The target was the bacterial acyl-coenzyme A thioesterase THEM4.

Target sequence: MDQINCNNLKPVKAVSSHAGCLLCGNQNPLSMHLNFAVDEQQVVHANFKAHDMLQGYQGMVHGGVICALLDSAMTHCLFNLAIEAVTGELTVKFVLPVPCRANLELRAWVEKSTNPLYFLKAELSENNKLLAGAQAKFMRTK

Starting nanobody, numbered sequentially along the chain: QVQLQESGGGLVQAGGSLRLSCAASGNTYGANNVGWYRQAPGKEREFVAAINFLGITNYADSVKGRFTISRDNAKNTVYLQMNSLKPEDTAVYYCASTARRYWGQGTQVTVSS

Predicted structure:
Amino acid sequence: MDQINCNNLKPVKAVSSHAGCLLCGNQNPLSMHLNFAVDEQQVVHANFKAHDMLQGYQGMVHGGVICALLDSAMTHCLFNLAIEAVTGELTVKFVLPVPCRANLELRAWVEKSTNPLYFLKAELSENNKLLAGAQAKFMRTK
Amino acid sequence: QVQLQESGGGLVQAGGSLRLSCAASGNTYGANNVGWYRQAPGKEREFVAAINFLGITNYADSVKGRFTISRDNAKNTVYLQMNSLKPEDTAVYYCASTARRYWGQGTQVTVSS
Repeated sequence: MDQINCNNLKPVKAVSSHAGCLLCGNQNPLSMHLNFAVDEQQVVHANFKAHDMLQGYQGMVHGGVICALLDSAMTHCLFNLAIEAVTGELTVKFVLPVPCRANLELRAWVEKSTNPLYFLKAELSENNKLLAGAQAKFMRTK
Repeated sequence: QVQLQESGGGLVQAGGSLRLSCAASGNTYGANNVGWYRQAPGKEREFVAAINFLGITNYADSVKGRFTISRDNAKNTVYLQMNSLKPEDTAVYYCASTARRYWGQGTQVTVSS
């Protein structure tokens, strides 16, 4: 559905324990500085311009970086809900190659929960074309 | 794999009420994260109301105080109670599951003055 207007995005604030995070931390000089925001249905979004420093195979973003991007998006769903949790299981499906210089969109959401487990999904796309998807189990820590 | 079916639309006079239903099938959690959207002729589809897996609700400013979203987990169904209806509420109403991956076919609501 490409006719939906999602202009009411609100920033997601990461917990202080993530200040050194590779994806979103302000205190990590290697940080990608992702900025996550949440929409009206509690879907977390971020945009990210890939670059050559993230390369695995020549011209392509490293598969491990793709996993980190997807995990970070799902983690921010739980930050938005003030839930402290750690990733217990992550499954990633690589659908299409991700070129360096791609203009990427991350989307993540909580599918369901059975305390202390939270089941999350995430998608990495460009121009509404799915490049990779993830599902994960997160375990609440507090 | 989730299927959504809207019902409850119709013609109503201004000031009246309608209740829309969004029944989810295909899994037991399809109604956990549901949003209602509407599209009037010649306009973009716009957000109306949402309820998440925790029961937290969100409303567009134009409907706050008049519309109430709720869920019956036993029936895997989400409801939109629409009170104090106005002609500008006239639209096709759609429900969408988590991340707007699954959509219903829509139900017409027409509010006459």

Every structure and binding effect described here was computed, not measured.

Trial 1 made V34Y in CDR1, where the valine had only grazed target Gln41. Predicted binding was sharply reduced, so the starting design remained the running best. The variant had no reliable binding mode, perhaps because a tyrosine ring needed more room than this position offered.

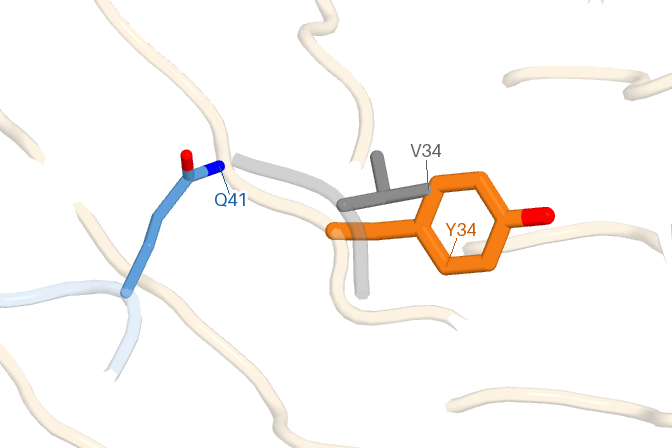
V34Y near target Gln41, with the old side chain gray, the new one orange and the target blue. These views use one predicted model apiece and draw its polar contacts as dashes; the text goes by what most predictions agree on, which may be fewer bonds.

Trial 2 combined R100A and Y102F in CDR3. Arg100 had touched target Ile4 and formed a salt bridge with Asp39, but also lay near the like-charged Arg107; Tyr102 had no consistent contact. The pair came out ahead in the prediction and became the running best. Ala100 only brushed target Ile4 and Arg107, while Phe102 rested against Met1 and Gln3. Elsewhere, binder Arg45 gained a salt bridge to target Asp2. Less charge repulsion or the new packing could have helped, but neither mutation was tested alone.

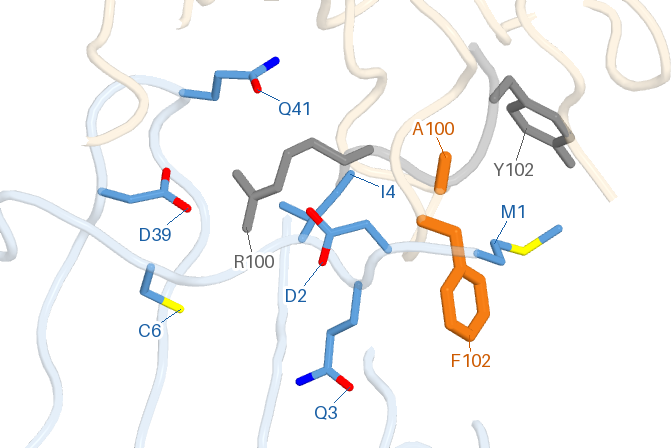
R100A and Y102F, with target residues including Met1, Gln3, Ile4 and Asp39.

Trial 3 tested F53M in CDR2, whose phenylalanine had nestled among target Leu81, Val110, Lys112, Ser113 and Tyr118. The modelled interface deteriorated badly, and the mutation was dropped. Met53 touched only target Glu111, and binder Tyr29 lost its contacts with Glu111 and Lys112. A flexible chain probably could not fill the patch as the flat ring had, despite also being hydrophobic.

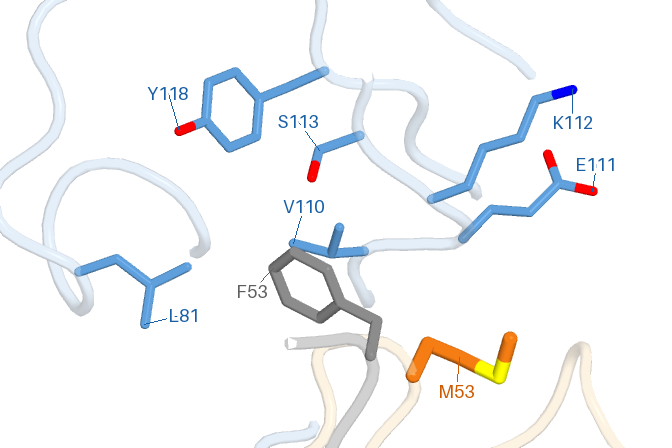
F53M with target Leu81, Val110 through Ser113, and Tyr118.

Trial 4 introduced A99P in CDR3, at an alanine in light contact with target Trp109. It greatly underperformed the running best in silico. No convincing complex emerged. Proline restricts the backbone and removes its amide hydrogen, either of which may have disturbed the loop's fit.

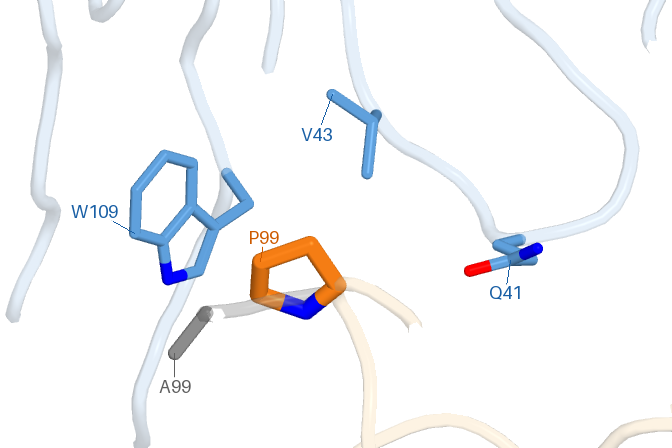
A99P near target Gln41, Val43 and Trp109.

Trial 5 made Y29N in CDR1. The tyrosine had lain against target Glu111 and Lys112, hydrogen bonding to the latter. Predicted binding was improved, and Y29N joined R100A and Y102F in the running best. Asn29 kept only the Glu111 contact, so the contacts did not explain the gain. A smaller polar residue may simply have suited this charged surface.

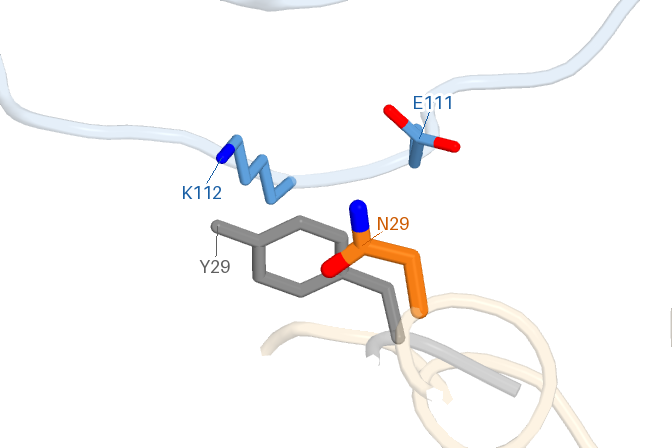
Y29N beside target Glu111 and Lys112.

Trial 6 paired T98Q with A99F in CDR3. Thr98 had touched target Gln41, Val43 and Trp109, with its backbone hydrogen bonded to Arg107, and Ala99 had also leaned on Trp109. Together the mutations were predicted to impair binding severely, and neither was kept. The nanobody could not be placed with confidence. Enlarging two closely fitted neighbours likely caused crowding, though either could have been responsible.

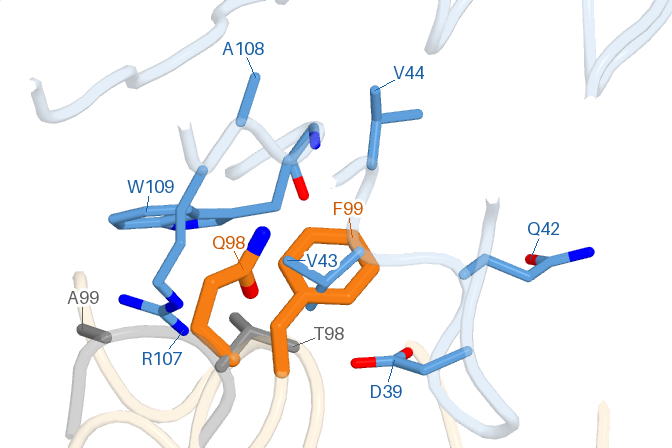
T98Q and A99F overlaid on the earlier pose, near target Val43, Arg107 and Trp109.

Trial 7 applied N33W to a CDR1 asparagine that had hydrogen bonded to the backbone of target Val110. The variant came out far behind in the prediction and was discarded. Its position on the target was uncertain; presumably the bulky indole could not reproduce a bond made by a short amide.

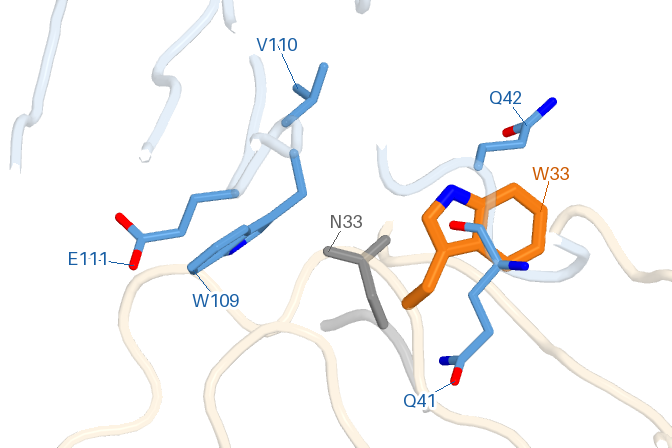
N33W overlaid on the earlier pose, near target Trp109, Val110 and Glu111.

Trial 8 made T98E alone, replacing the threonine that sat against target Gln41, Val43 and Trp109. Predicted binding was greatly reduced, so Thr98 stayed. There was again no dependable binding mode. As with glutamine, the side chain may have been too long, and partly burying a charge would have added a cost.

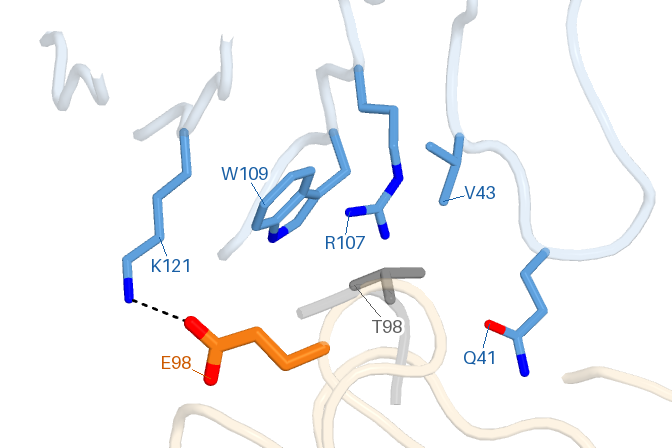
T98E with target Gln41, Val43, Arg107, Trp109 and Lys121.

Trial 9 combined G35T in CDR1 with A100Y in CDR3. Gly35 had been just within reach of target Gln41, and Ala100 of target Ile4 and Arg107. The modelled interface deteriorated sharply, and both mutations were rejected. No trustworthy pose remained. One or both small residues may have been allowing the proteins to approach closely, a role that needs little direct contact.

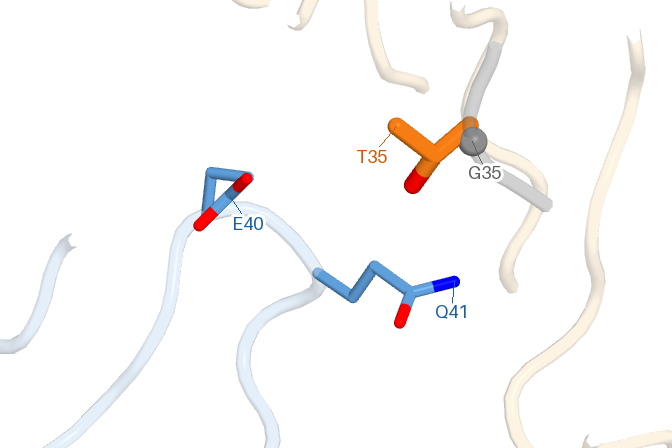
G35T near target Glu40 and Gln41.

Trial 10 tested N27I in CDR1, where the asparagine had made only glancing contact with target Glu111. In silico it underperformed the running best by a wide margin. Ile27 had no persistent contact, while binder Asn29 gained a hydrogen bond to target Glu111 and binder Arg101 altered its bonding to Asn128. These small changes did not account for the loss; an effect on loop shape or solvation was possible.

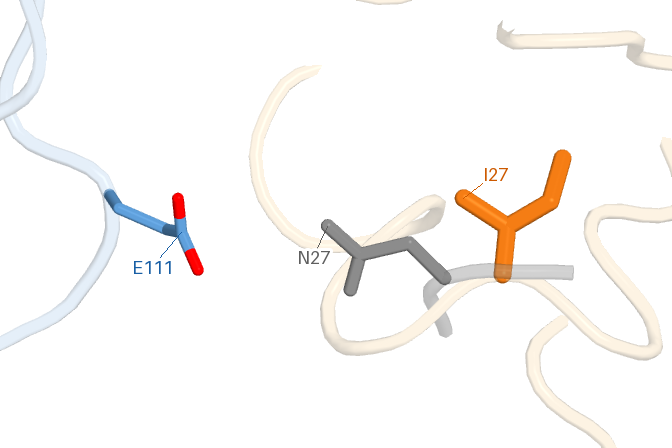
N27I with target Glu111.

Trial 11 made R101T in CDR3. The arginine had formed a salt bridge with target Glu123, touched Asn128 and hydrogen bonded to its backbone, and shared a backbone hydrogen bond with Ile4. It had also been close to the target's positive Arg107. The mutation was predicted to impair binding strongly and was not retained. No well-defined complex resulted, suggesting that the arginine's reach and salt bridge had outweighed any repulsion.

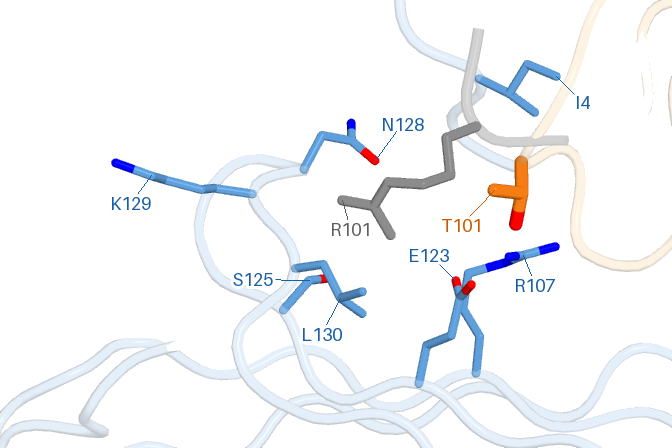
R101T overlaid on the earlier pose, near target Ile4, Arg107, Glu123 and Asn128.

Trial 12 introduced F102L at the CDR3 ring resting on target Met1 and Gln3. Predicted binding was essentially unchanged, and the running best kept Phe102. Leucine touched the same residues, although binder Arg101 lost its hydrogen bond to the backbone of target Asn128. An aromatic ring appeared unnecessary here.

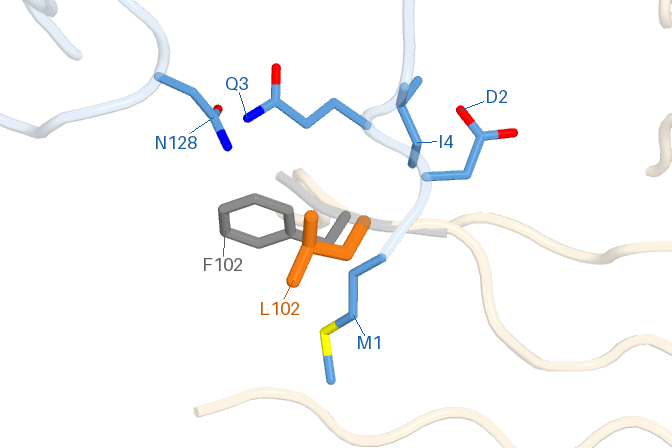
F102L with target Met1 through Ile4, and Asn128.

Trial 13 tested F53R at the CDR2 phenylalanine, then in contact with target Leu81, Val110, Lys112 and Ser113. The variant came out about level in the prediction, so Phe53 stayed. The nanobody shifted, with Arg53 lying against target Glu111. Binder Asn32 and Asn33 exchanged their earlier hydrogen bonds for new ones to target Glu111 and the Gln41 backbone, respectively. Methionine had also ended up at Glu111, but arginine's positive charge may have suited that acidic neighbour better, with the rearrangement offsetting the lost packing.

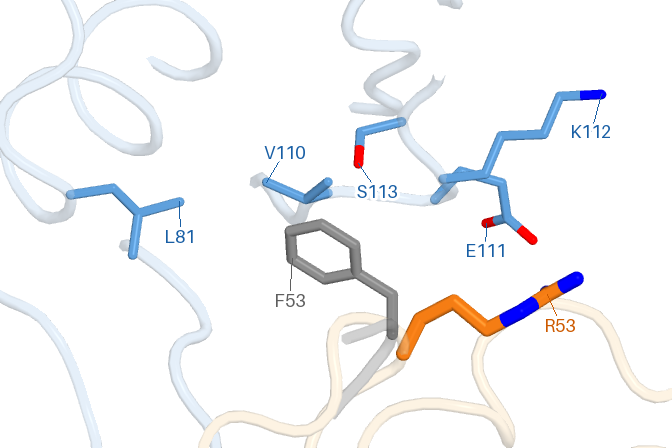
F53R with target Leu81 and Val110 through Ser113.

Trial 14 made N32T in CDR1, where the asparagine had hydrogen bonded to the backbone of target Glu111. It fell far behind the running best in the prediction. The model gave no reliable placement, possibly because the shorter, branched threonine could not reach the same backbone partner.

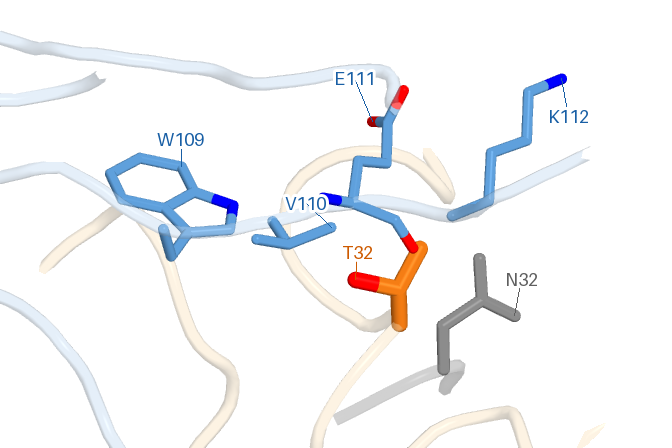
N32T overlaid on the earlier pose, near target Trp109 through Lys112.

Trial 15 tested F102V, again replacing the CDR3 phenylalanine that touched target Met1 and Gln3. The modelled interface improved, and the mutation was carried forward. Val102 itself had no lasting target contact. Binder Tyr37 gained a hydrogen bond to target Glu40, and binder Thr98 gained bonds to Asp39 and Gln41, while some packing and the salt bridge from binder Arg45 to target Asp2 disappeared. Since leucine had been neutral, the shorter, β-branched valine may have acted indirectly by letting CDR3 settle differently.

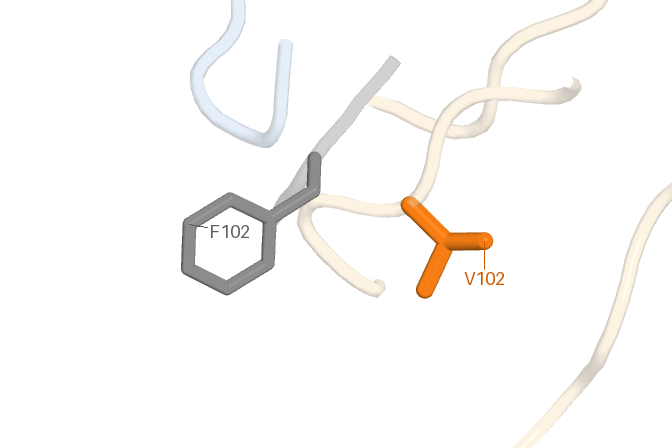
F102V, with the previous binder overlaid on the new pose and no target residue near enough to draw.

The overall best design carried Y29N, R100A and Y102V relative to the start. It far outperformed the starting nanobody in silico, and its interface was predicted with confidence.

Final sequence: QVQLQESGGGLVQAGGSLRLSCAASGNTNGANNVGWYRQAPGKEREFVAAINFLGITNYADSVKGRFTISRDNAKNTVYLQMNSLKPEDTAVYYCASTAARVWGQGTQVTVSS

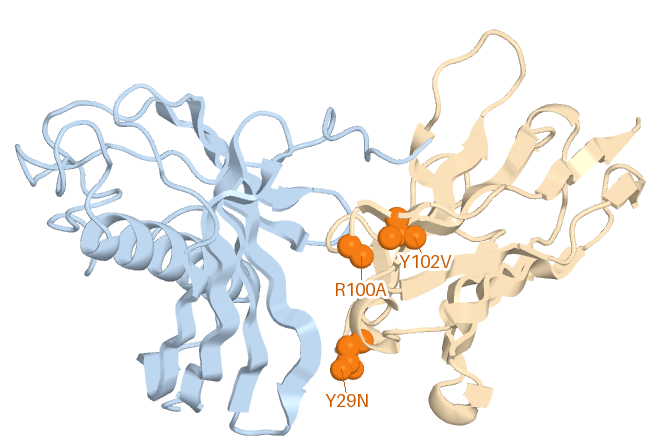
The final complex, with the target pale blue, the binder pale orange and the changed side chains as orange spheres.

For this target, the predictions favored a compact CDR3 stretch: Thr98 bonding to target Asp39, Gln41 and Arg107, and Ala99 against Trp109. A long, positive Arg101 was also preferred, pairing in the final model with target Glu105 and Asn128. In CDR1 they favored the short amides of Asn32 and Asn33, which reached the target backbone at Glu111 and Val110. In CDR2, Phe53 covered the target patch around Leu81, Val110 and Tyr118, though arginine was tolerated in a shifted pose. Binder Tyr37, Phe47, Asn52 and Asn58 engaged target Glu40 through Gln42, and Trp103 met the target's N-terminus, but these positions were never varied.

At the margins, the predictions favored smaller residues: Asn29, Val102 and Ala100, the last introduced only in a pair. They argued against longer side chains at 98, proline at 99, large aromatics at 33 or 34, threonine at 32 or 101, methionine at 53 and isoleucine at 27. Added bulk at 35, 99 and 100 was also suspect, although it was seen only in double mutations.